# Nanobody variants against ribosomal subunit interface protein

The target is ribosomal subunit interface protein from an unclassified Candidatus Rokubacteria.

Target sequence: MAAIKIEFRGSGEGRALRARVSAQLTGLVDALEFRPTSVRATFTDENGPKGGNAFRCALEVRLPRRTAVHVEAVSTTPRLAFDGGLAKLERQLARVRDTARALKRRPKKYFVAKRALSP

Starting nanobody, numbered sequentially along the chain: QVQLQESGGGLVQPGGSLRLSCAASGSIAGIPKMGWYRQAPGKQREQVATILAQGITKYADSVKGRFTISRDNAKNTVYLQMNSLKPEDTAVYYCNAANFDDSYREYESWGQGTQVTVSS

A model of the two together, with the target as the first chain:
Amino acid sequence: MAAIKIEFRGSGEGRALRARVSAQLTGLVDALEFRPTSVRATFTDENGPKGGNAFRCALEVRLPRRTAVHVEAVSTTPRLAFDGGLAKLERQLARVRDTARALKRRPKKYFVAKRALSP
Amino acid sequence: QVQLQESGGGLVQPGGSLRLSCAASGSIAGIPKMGWYRQAPGKQREQVATILAQGITKYADSVKGRFTISRDNAKNTVYLQMNSLKPEDTAVYYCNAANFDDSYREYESWGQGTQVTVSS
């Protein structure tokens, strides 16, 4: 299993979240039974020098022989940005799993016929 | 911390069905993970089914296709629908919630358990 990499850019706001982010991303990967090659979370303080309420969380999961899944959310705190990003990641990874399951169930006859019609 | 109370256990014949309920004392909408575990006499407690806040589920291999976990955030309740029950499903079933406190420390809440007995 690949290590989860968590990076804080800018002020470092949200570092207290590290354990929660690691636990929840691990739980998501385990629940979907994926074996990712990498899992990454990047937190960015998007405020100006005076501070503010714009924090970005970017989440990336790379899977073997598949396009990586990337999501982002911006919110008033790093925790809320992570919650939003995680919800998006959950939905997209579930779609990847469901598509993979559907392809495994396709009859060979249908699969061959479709390929024969393609140029 | 949220308190959990299971219900719906009982005695059932092989092939029968039961629906377990786990009522929470507070909102479950923000709880990252909830689930059902079971423990037979003399055995270690094992995970049966889990459900994440956004609805992604995972099942033990022994119950896939027979059990369904679901959550109802409006009622603050998690369910386990158990179909095609077998004697080996006999156990005390526990509800679990894995959450984080205000200091981002992980903690778990457990119910007291409900007995499920599958016997002729």

Every structure and every binding verdict below comes from computation, not from an experiment.

## p.Ile56Leu

The p.Ile56Leu variant looks like a better binder than the starting design, by a plain predicted margin, and becomes the working design. Residue 56 sits in CDR2, where the binder's Ile56 rests against Leu32 and Glu90 of the target. Leu56 shifts to Ala94, while binder residue Leu52 picks up Glu90, Gln54 hydrogen-bonds to Arg91 and Tyr104 reaches Arg79. Both side chains are nonpolar and equal in size, so the predicted gain probably reflects shape rather than added greasiness.

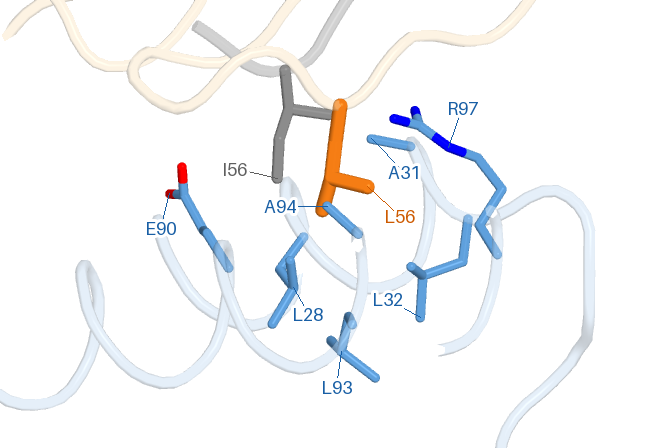
Close-up of p.Ile56Leu, with the old side chain in gray, the new one in orange and target residues, including Glu90 and Ala94, in blue. The close-ups each come from a single predicted structure, whose polar contacts are dashed; the discussion ignores those that don't recur across predictions.

## p.Tyr104Asp

Predicted binding after p.Tyr104Asp is far better than that of the working design, and the substitution is carried forward. In CDR3, the binder's Tyr104 lies against target residues Ala16, Leu17, Arg20 and Arg79. Asp104 keeps Ala16 and Arg20 but gives up contact with Leu17 and Arg79, and it forms a salt bridge with Arg20. A smaller side chain with fewer neighbors comes out ahead here, probably because its negative charge suits a patch rich in arginine.

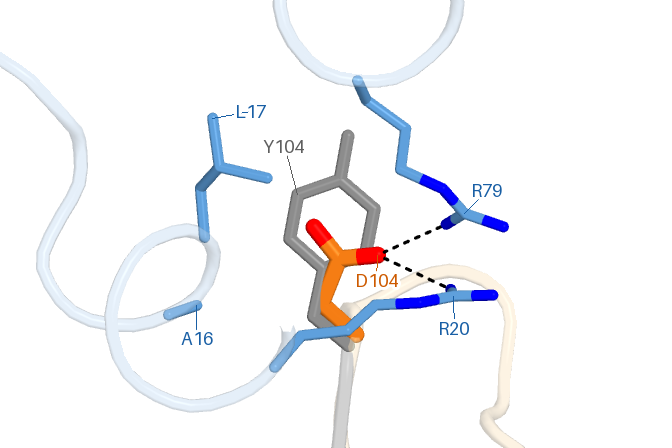
Close-up of p.Tyr104Asp, with target residues Ala16, Leu17, Arg20 and Arg79.

## p.Thr57Leu

The binder bearing p.Thr57Leu is predicted to stick to the target far worse than the working design, which stays unchanged. Thr57, in CDR2, hydrogen-bonds to the target's Arg97. With Leu57, only the binder's backbone makes a hydrogen bond to that arginine. Nearby, Leu52 loses Ala31 and Gln54 loses its packing against Arg91. A likely reason is that leucine's nonpolar side chain cannot offer Arg97 the polar partner that threonine can.

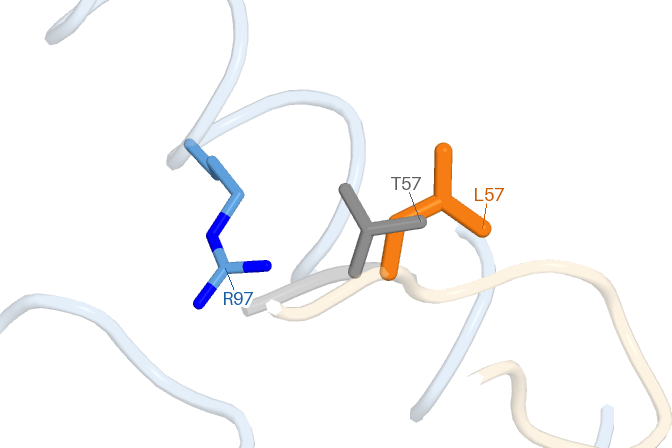
Close-up of p.Thr57Leu beside target residue Arg97.

## p.Phe100Ser

Variant p.Phe100Ser behaves as a badly compromised binder in the predictions, and the working design stands. Phe100 belongs to CDR3 and covers Arg20, Ala23 and Gln24 on the target. For Ser100 the model cannot settle on a trustworthy arrangement, so no new contacts can be read. Serine is small and polar, and it probably cannot fill the space that the large aromatic ring occupies.

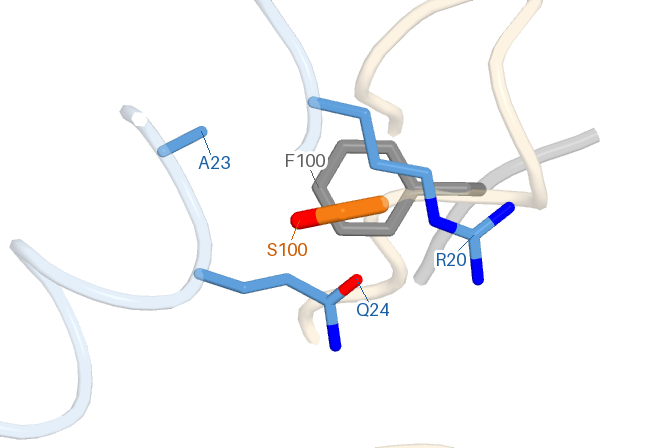
Close-up of p.Phe100Ser, laid onto the earlier design's pose, with target residues Arg20, Ala23 and Gln24.

## p.Asp104Arg

The p.Asp104Arg variant looks like a far worse binder than the working design, again as a prediction, and is dropped. Asp104 touches the target's Ala16 and Arg20 and forms a salt bridge with Arg20. Arg104 comes without a reliable predicted placement. The substitution reverses the charge, and a positive side chain facing the target's Arg20 and Arg79 would be expected to meet repulsion instead of attraction.

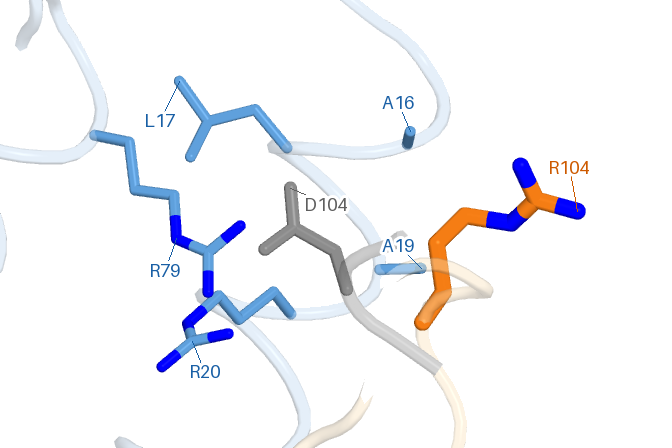
Close-up of p.Asp104Arg, with target residues including Ala16, Arg20 and Arg79.

## p.Leu52Lys with p.Thr57Trp

Predicted binding after p.Leu52Lys and p.Thr57Trp together is far worse than that of the working design, which is kept. Both positions are in CDR2. Leu52 nestles against Leu28, Ala31 and Glu90 of the target, and Thr57 hydrogen-bonds to Arg97. The model offers no dependable pose for the pair. Placing a charge where leucine meets nonpolar residues may well cost binding, as may replacing a small polar threonine with a bulky ring, but the two effects cannot be separated.

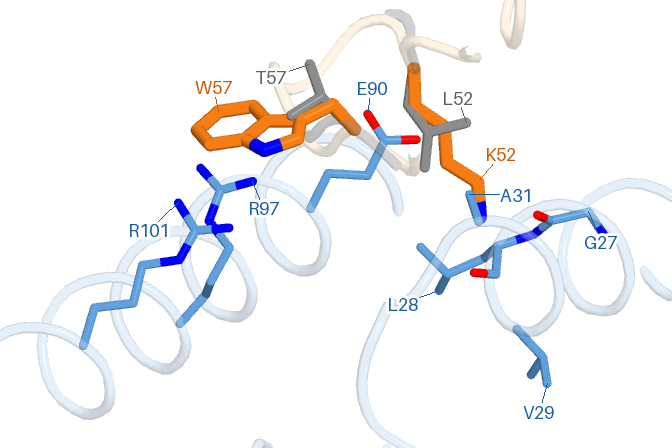
Close-up of p.Leu52Lys and p.Thr57Trp, laid onto the earlier design's pose, with target residues including Leu28, Ala31, Glu90 and Arg97.

## p.Leu52Arg with p.Phe100His

The binder bearing p.Leu52Arg and p.Phe100His is predicted to stick to the target far worse than the working design, so neither substitution is kept. Leu52 in CDR2 contacts the target's Leu28, Ala31 and Glu90; Phe100 in CDR3 contacts Arg20, Ala23 and Gln24. Neither new side chain receives a believable position. Both changes swap a nonpolar group for a more polar one, a plausible shared weakness, though the blame cannot be divided between them.

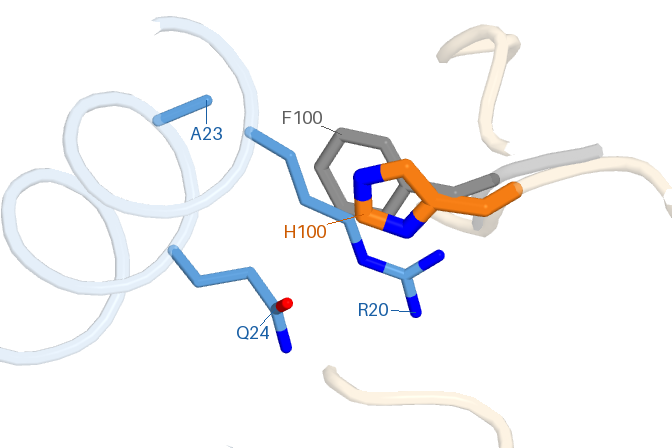
Close-up of p.Phe100His, laid onto the earlier design's pose, with target residues Arg20, Ala23 and Gln24.

## p.Phe100Leu

Variant p.Phe100Leu behaves as a strongly compromised binder, according to the predictions, and the working design remains. Phe100 again starts out against Arg20, Ala23 and Gln24 of the target, and the modelled pose with Leu100 is too uncertain to interpret. Leucine is nonpolar, so greasiness alone does not appear to be enough at this CDR3 position. The missing aromatic ring is the likelier problem.

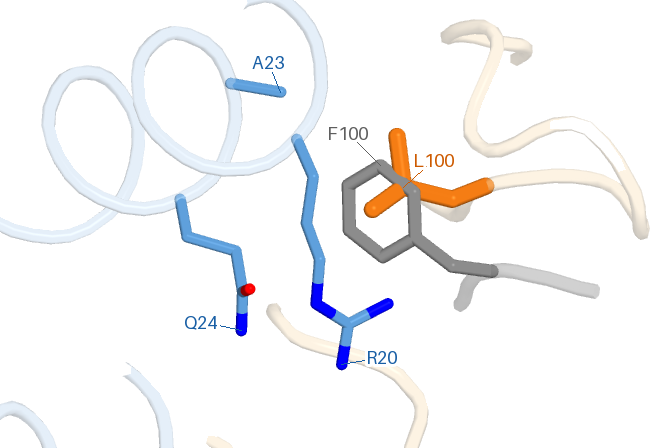
Close-up of p.Phe100Leu, with target residues Arg20, Ala23 and Gln24.

## p.Asp104Glu

The p.Asp104Glu variant looks like a worse binder than the working design, by a plain predicted margin, and is not adopted. Glu104 keeps the aspartate's neighbors, Ala16 and Arg20, and the salt bridge with Arg20. It even adds a second one, with the target's Arg79. The contacts therefore do not explain the decline. The charge is preserved, so the longer side chain may simply fit less well.

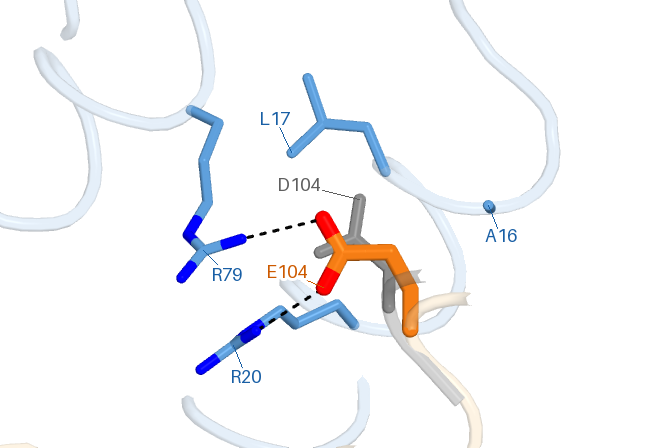
Close-up of p.Asp104Glu, with target residues Ala16, Leu17, Arg20 and Arg79.

## p.Pro32Leu

Predicted binding after p.Pro32Leu is far worse than that of the working design, which goes forward unchanged. Pro32 is the CDR1 contribution to the interface and rests on the target's Gln24. With Leu32 in the binder, the model finds no arrangement worth trusting. Leucine is also nonpolar, so the loss of proline's rigidity is a more probable cause than any change in polarity.

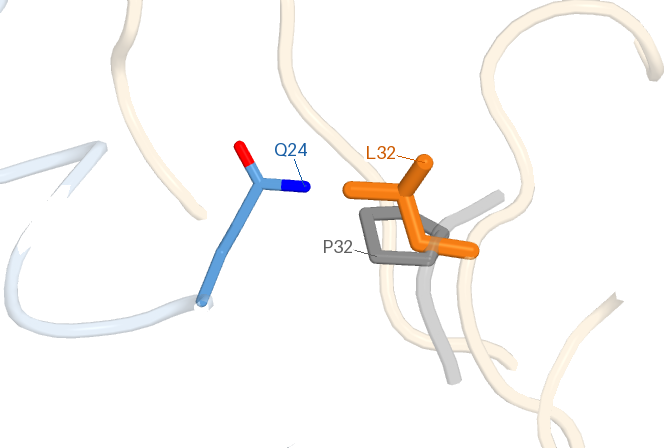
Close-up of p.Pro32Leu beside target residue Gln24.

## p.Asp104Gly

The binder bearing p.Asp104Gly is predicted to stick to the target far worse than the working design, and the aspartate stays. Asp104 packs against Ala16 and Arg20 and holds a salt bridge with Arg20. Gly104 has only fleeting contact with the target's Ala16, Ala19 and Arg20. Glycine has neither a charge nor a side chain to fill the space, which probably accounts for much of the drop.

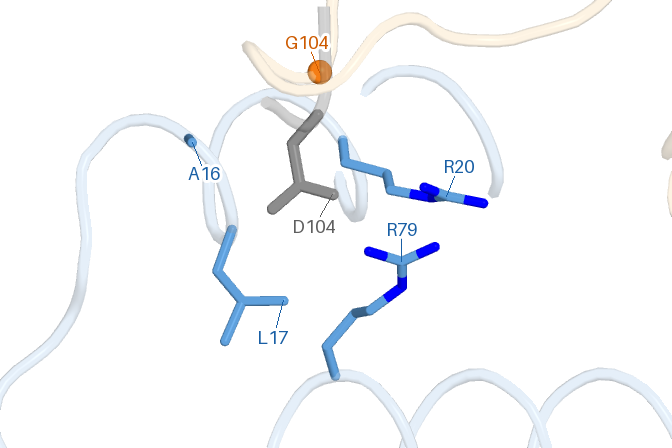
Close-up of p.Asp104Gly, with target residues Ala16, Leu17, Arg20 and Arg79.

## p.Phe100Gln

Variant p.Phe100Gln behaves as a severely compromised binder in the predictions, and the working design holds. Phe100's contacts with the target's Arg20, Ala23 and Gln24 have no readable replacement, because Gln100 is not placed with any certainty. Glutamine has reasonable length but is polar and lacks a ring, so it seems a poor stand-in for phenylalanine.

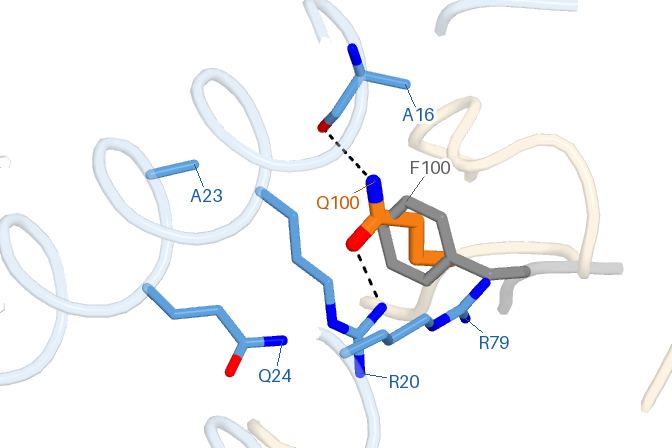
Close-up of p.Phe100Gln, with target residues including Arg20, Ala23 and Gln24.

## p.Ser103Gly

The p.Ser103Gly variant looks like neither a better nor a worse binder than the working design, as far as the predictions can tell, and is not carried forward. Residue 103 lies in CDR3 at the margin of the interface. Ser103 only grazes the target's Ala16, and Gly103 does the same. With so little contact in either case, the small side chain probably contributes little.

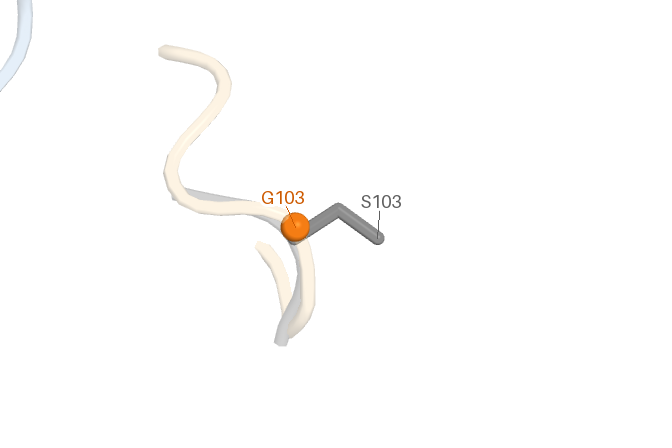
Close-up of p.Ser103Gly, where no target residue is close enough to be drawn.

## p.Ala53Arg with p.Asp101Thr

Predicted binding after p.Ala53Arg and p.Asp101Thr together is better than that of the working design, and both substitutions are carried forward. Residue 53 in CDR2 makes slight contact with the target's Glu90 before and after the change. Residue 101 in CDR3 likewise stays at the edge of Arg20. These contacts do not explain the gain. A positive charge near Glu90 may help, but the pair is tested only together, so neither substitution earns the credit.

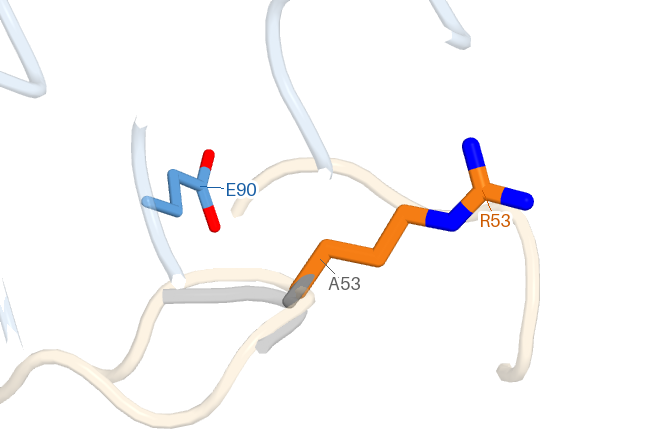
Close-up of p.Ala53Arg beside target residue Glu90.

## p.Leu56Val

The binder bearing p.Leu56Val is predicted to stick to the target far worse than the working design, so leucine is retained. Leu56, in CDR2, sits against Glu90 and Ala94 of the target. Val56 is given no reliable location. Valine is nonpolar too, but shorter, and it probably leaves part of the space beside the helix unfilled.

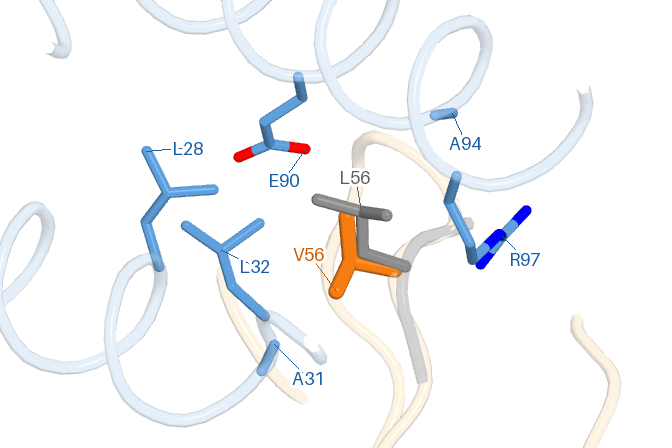
Close-up of p.Leu56Val, laid onto the earlier design's pose, with target residues including Glu90 and Ala94.

## p.Phe100Asn with p.Asp104Tyr

Variant p.Phe100Asn with p.Asp104Tyr behaves as a heavily compromised binder, by prediction, and the working design is unchanged. Phe100 covers the target's Arg20, Ala23 and Gln24. Asp104 now touches Ala16, Leu17 and Arg20 and forms salt bridges with both Arg20 and Arg79. No confident placement emerges for either replacement. One change removes an aromatic ring and the other a negative charge. Either loss could matter, and this variant cannot tell them apart.

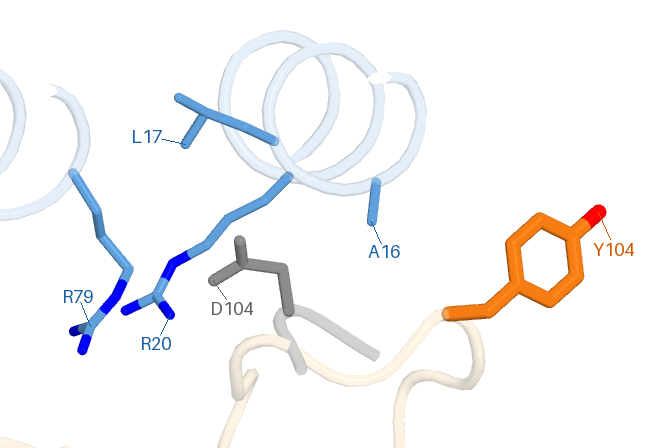
Close-up of p.Asp104Tyr, laid onto the earlier design's pose, with target residues Ala16, Leu17, Arg20 and Arg79.

## p.Leu52Val with p.Leu56Val

The p.Leu52Val and p.Leu56Val variant looks like a far worse binder than the working design, in the model's view, and is set aside. Leu52 contacts Leu28, Ala31 and Glu90 of the target, while Leu56 contacts Glu90 and Ala94. The shortened pair yields no pose that can be relied on. Since p.Leu56Val alone is already predicted to be far worse, the separate effect of Val52 stays unknown.

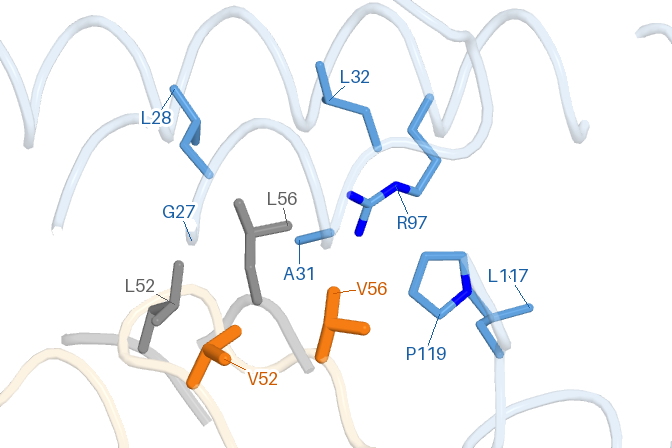
Close-up of p.Leu52Val and p.Leu56Val, with target residues including Leu28, Ala31 and Arg97.

## p.Thr101Gln

Predicted binding after p.Thr101Gln is far worse than that of the working design, which keeps its threonine. Thr101 in CDR3 has only marginal contact with the target's Arg20, and so does Gln101. The contacts leave this large drop unexplained. Both residues are polar and uncharged, so the greater bulk of glutamine is one possible cause.

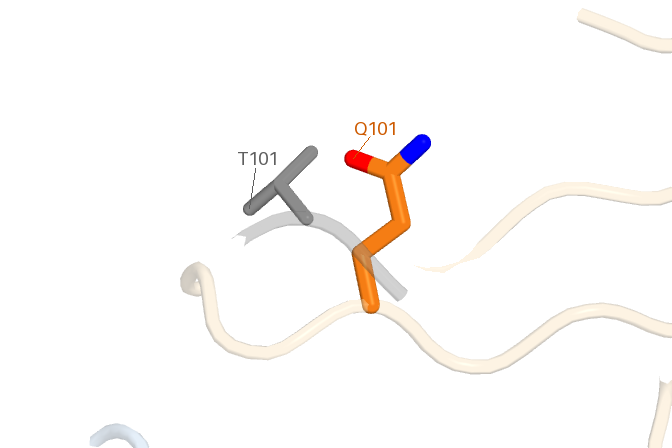
Close-up of p.Thr101Gln, where no target residue is close enough to be drawn.

## p.Phe100Trp

The binder bearing p.Phe100Trp is predicted to stick to the target far worse than the working design, and Phe100 stays. Trp100 keeps Gln24, adds a backbone hydrogen bond to it, and moves onto the target's Gly27 and Leu28, leaving Arg20 and Ala23. Elsewhere, Pro32 loses Gln24, Leu56 loses Glu90 and Asp104 loses its salt bridge with Arg79. Tryptophan is aromatic but larger, and its extra bulk probably disturbs the neighboring contacts.

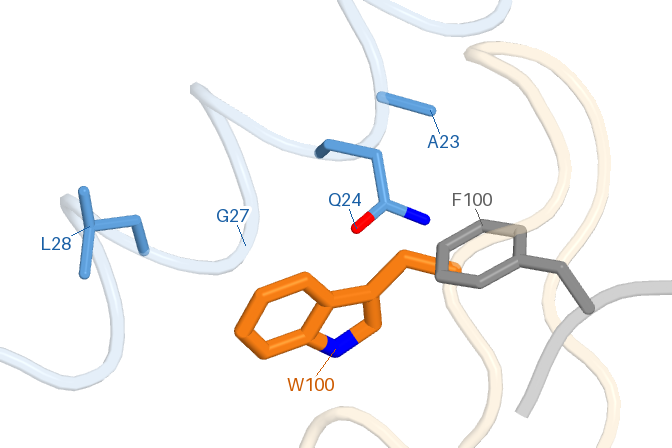
Close-up of p.Phe100Trp, with the old binder laid onto the new pose and target residues Ala23, Gln24, Gly27 and Leu28.

## The overall best design

The best design combines p.Ile56Leu, p.Tyr104Asp, p.Ala53Arg and p.Asp101Thr, and its predicted binding is far better than that of the starting nanobody.

Best design sequence: QVQLQESGGGLVQPGGSLRLSCAASGSIAGIPKMGWYRQAPGKQREQVATILRQGLTKYADSVKGRFTISRDNAKNTVYLQMNSLKPEDTAVYYCNAANFTDSDREYESWGQGTQVTVSS

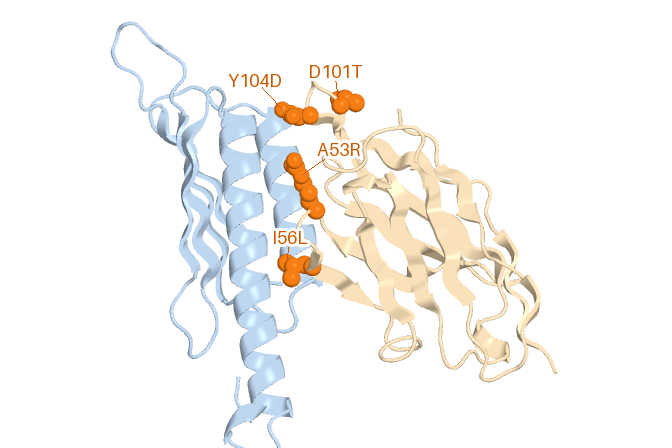
The whole complex, with the target in pale blue, the binder in pale orange and the side chains that differ from the start as orange spheres.

## What this target wants from a binder

The predictions favor a binder that lays its CDR loops across the target's helices and matches each patch closely in size and charge.

Position 100 is the most demanding. It favors phenylalanine against Arg20, Ala23 and Gln24. Serine, leucine, glutamine and tryptophan each fall far behind alone, so the site seems to need an aromatic ring of the right size. Histidine and asparagine also fail, but only alongside other changes.

Position 104 favors a short, negatively charged side chain near Arg20 and Arg79. Aspartate leads, glutamate is plainly worse despite its salt bridges, and arginine and glycine are far worse. Avoid positive charge here.

In CDR2, position 56 favors leucine over isoleucine, and valine is far worse. Leucine at 52 meets Leu28, Ala31 and Glu90. Lysine, arginine and valine there appear only in failing pairs, so keeping leucine is sensible but not proven necessary. Position 57 favors threonine, whose hydrogen bond to Arg97 leucine does not replace.

Pro32 is best kept beside Gln24, though leucine is the only alternative tried. Gln54, which contacts Ala87, Glu90 and Arg91, and Lys58, which rests on Asp30 and Ala31, are untested and worth preserving.

At the edges, position 103 tolerates glycine. Arginine at 53 and threonine at 101 are favored as a pair, with their shares unresolved, and glutamine at 101 is best avoided even though its contacts give no warning.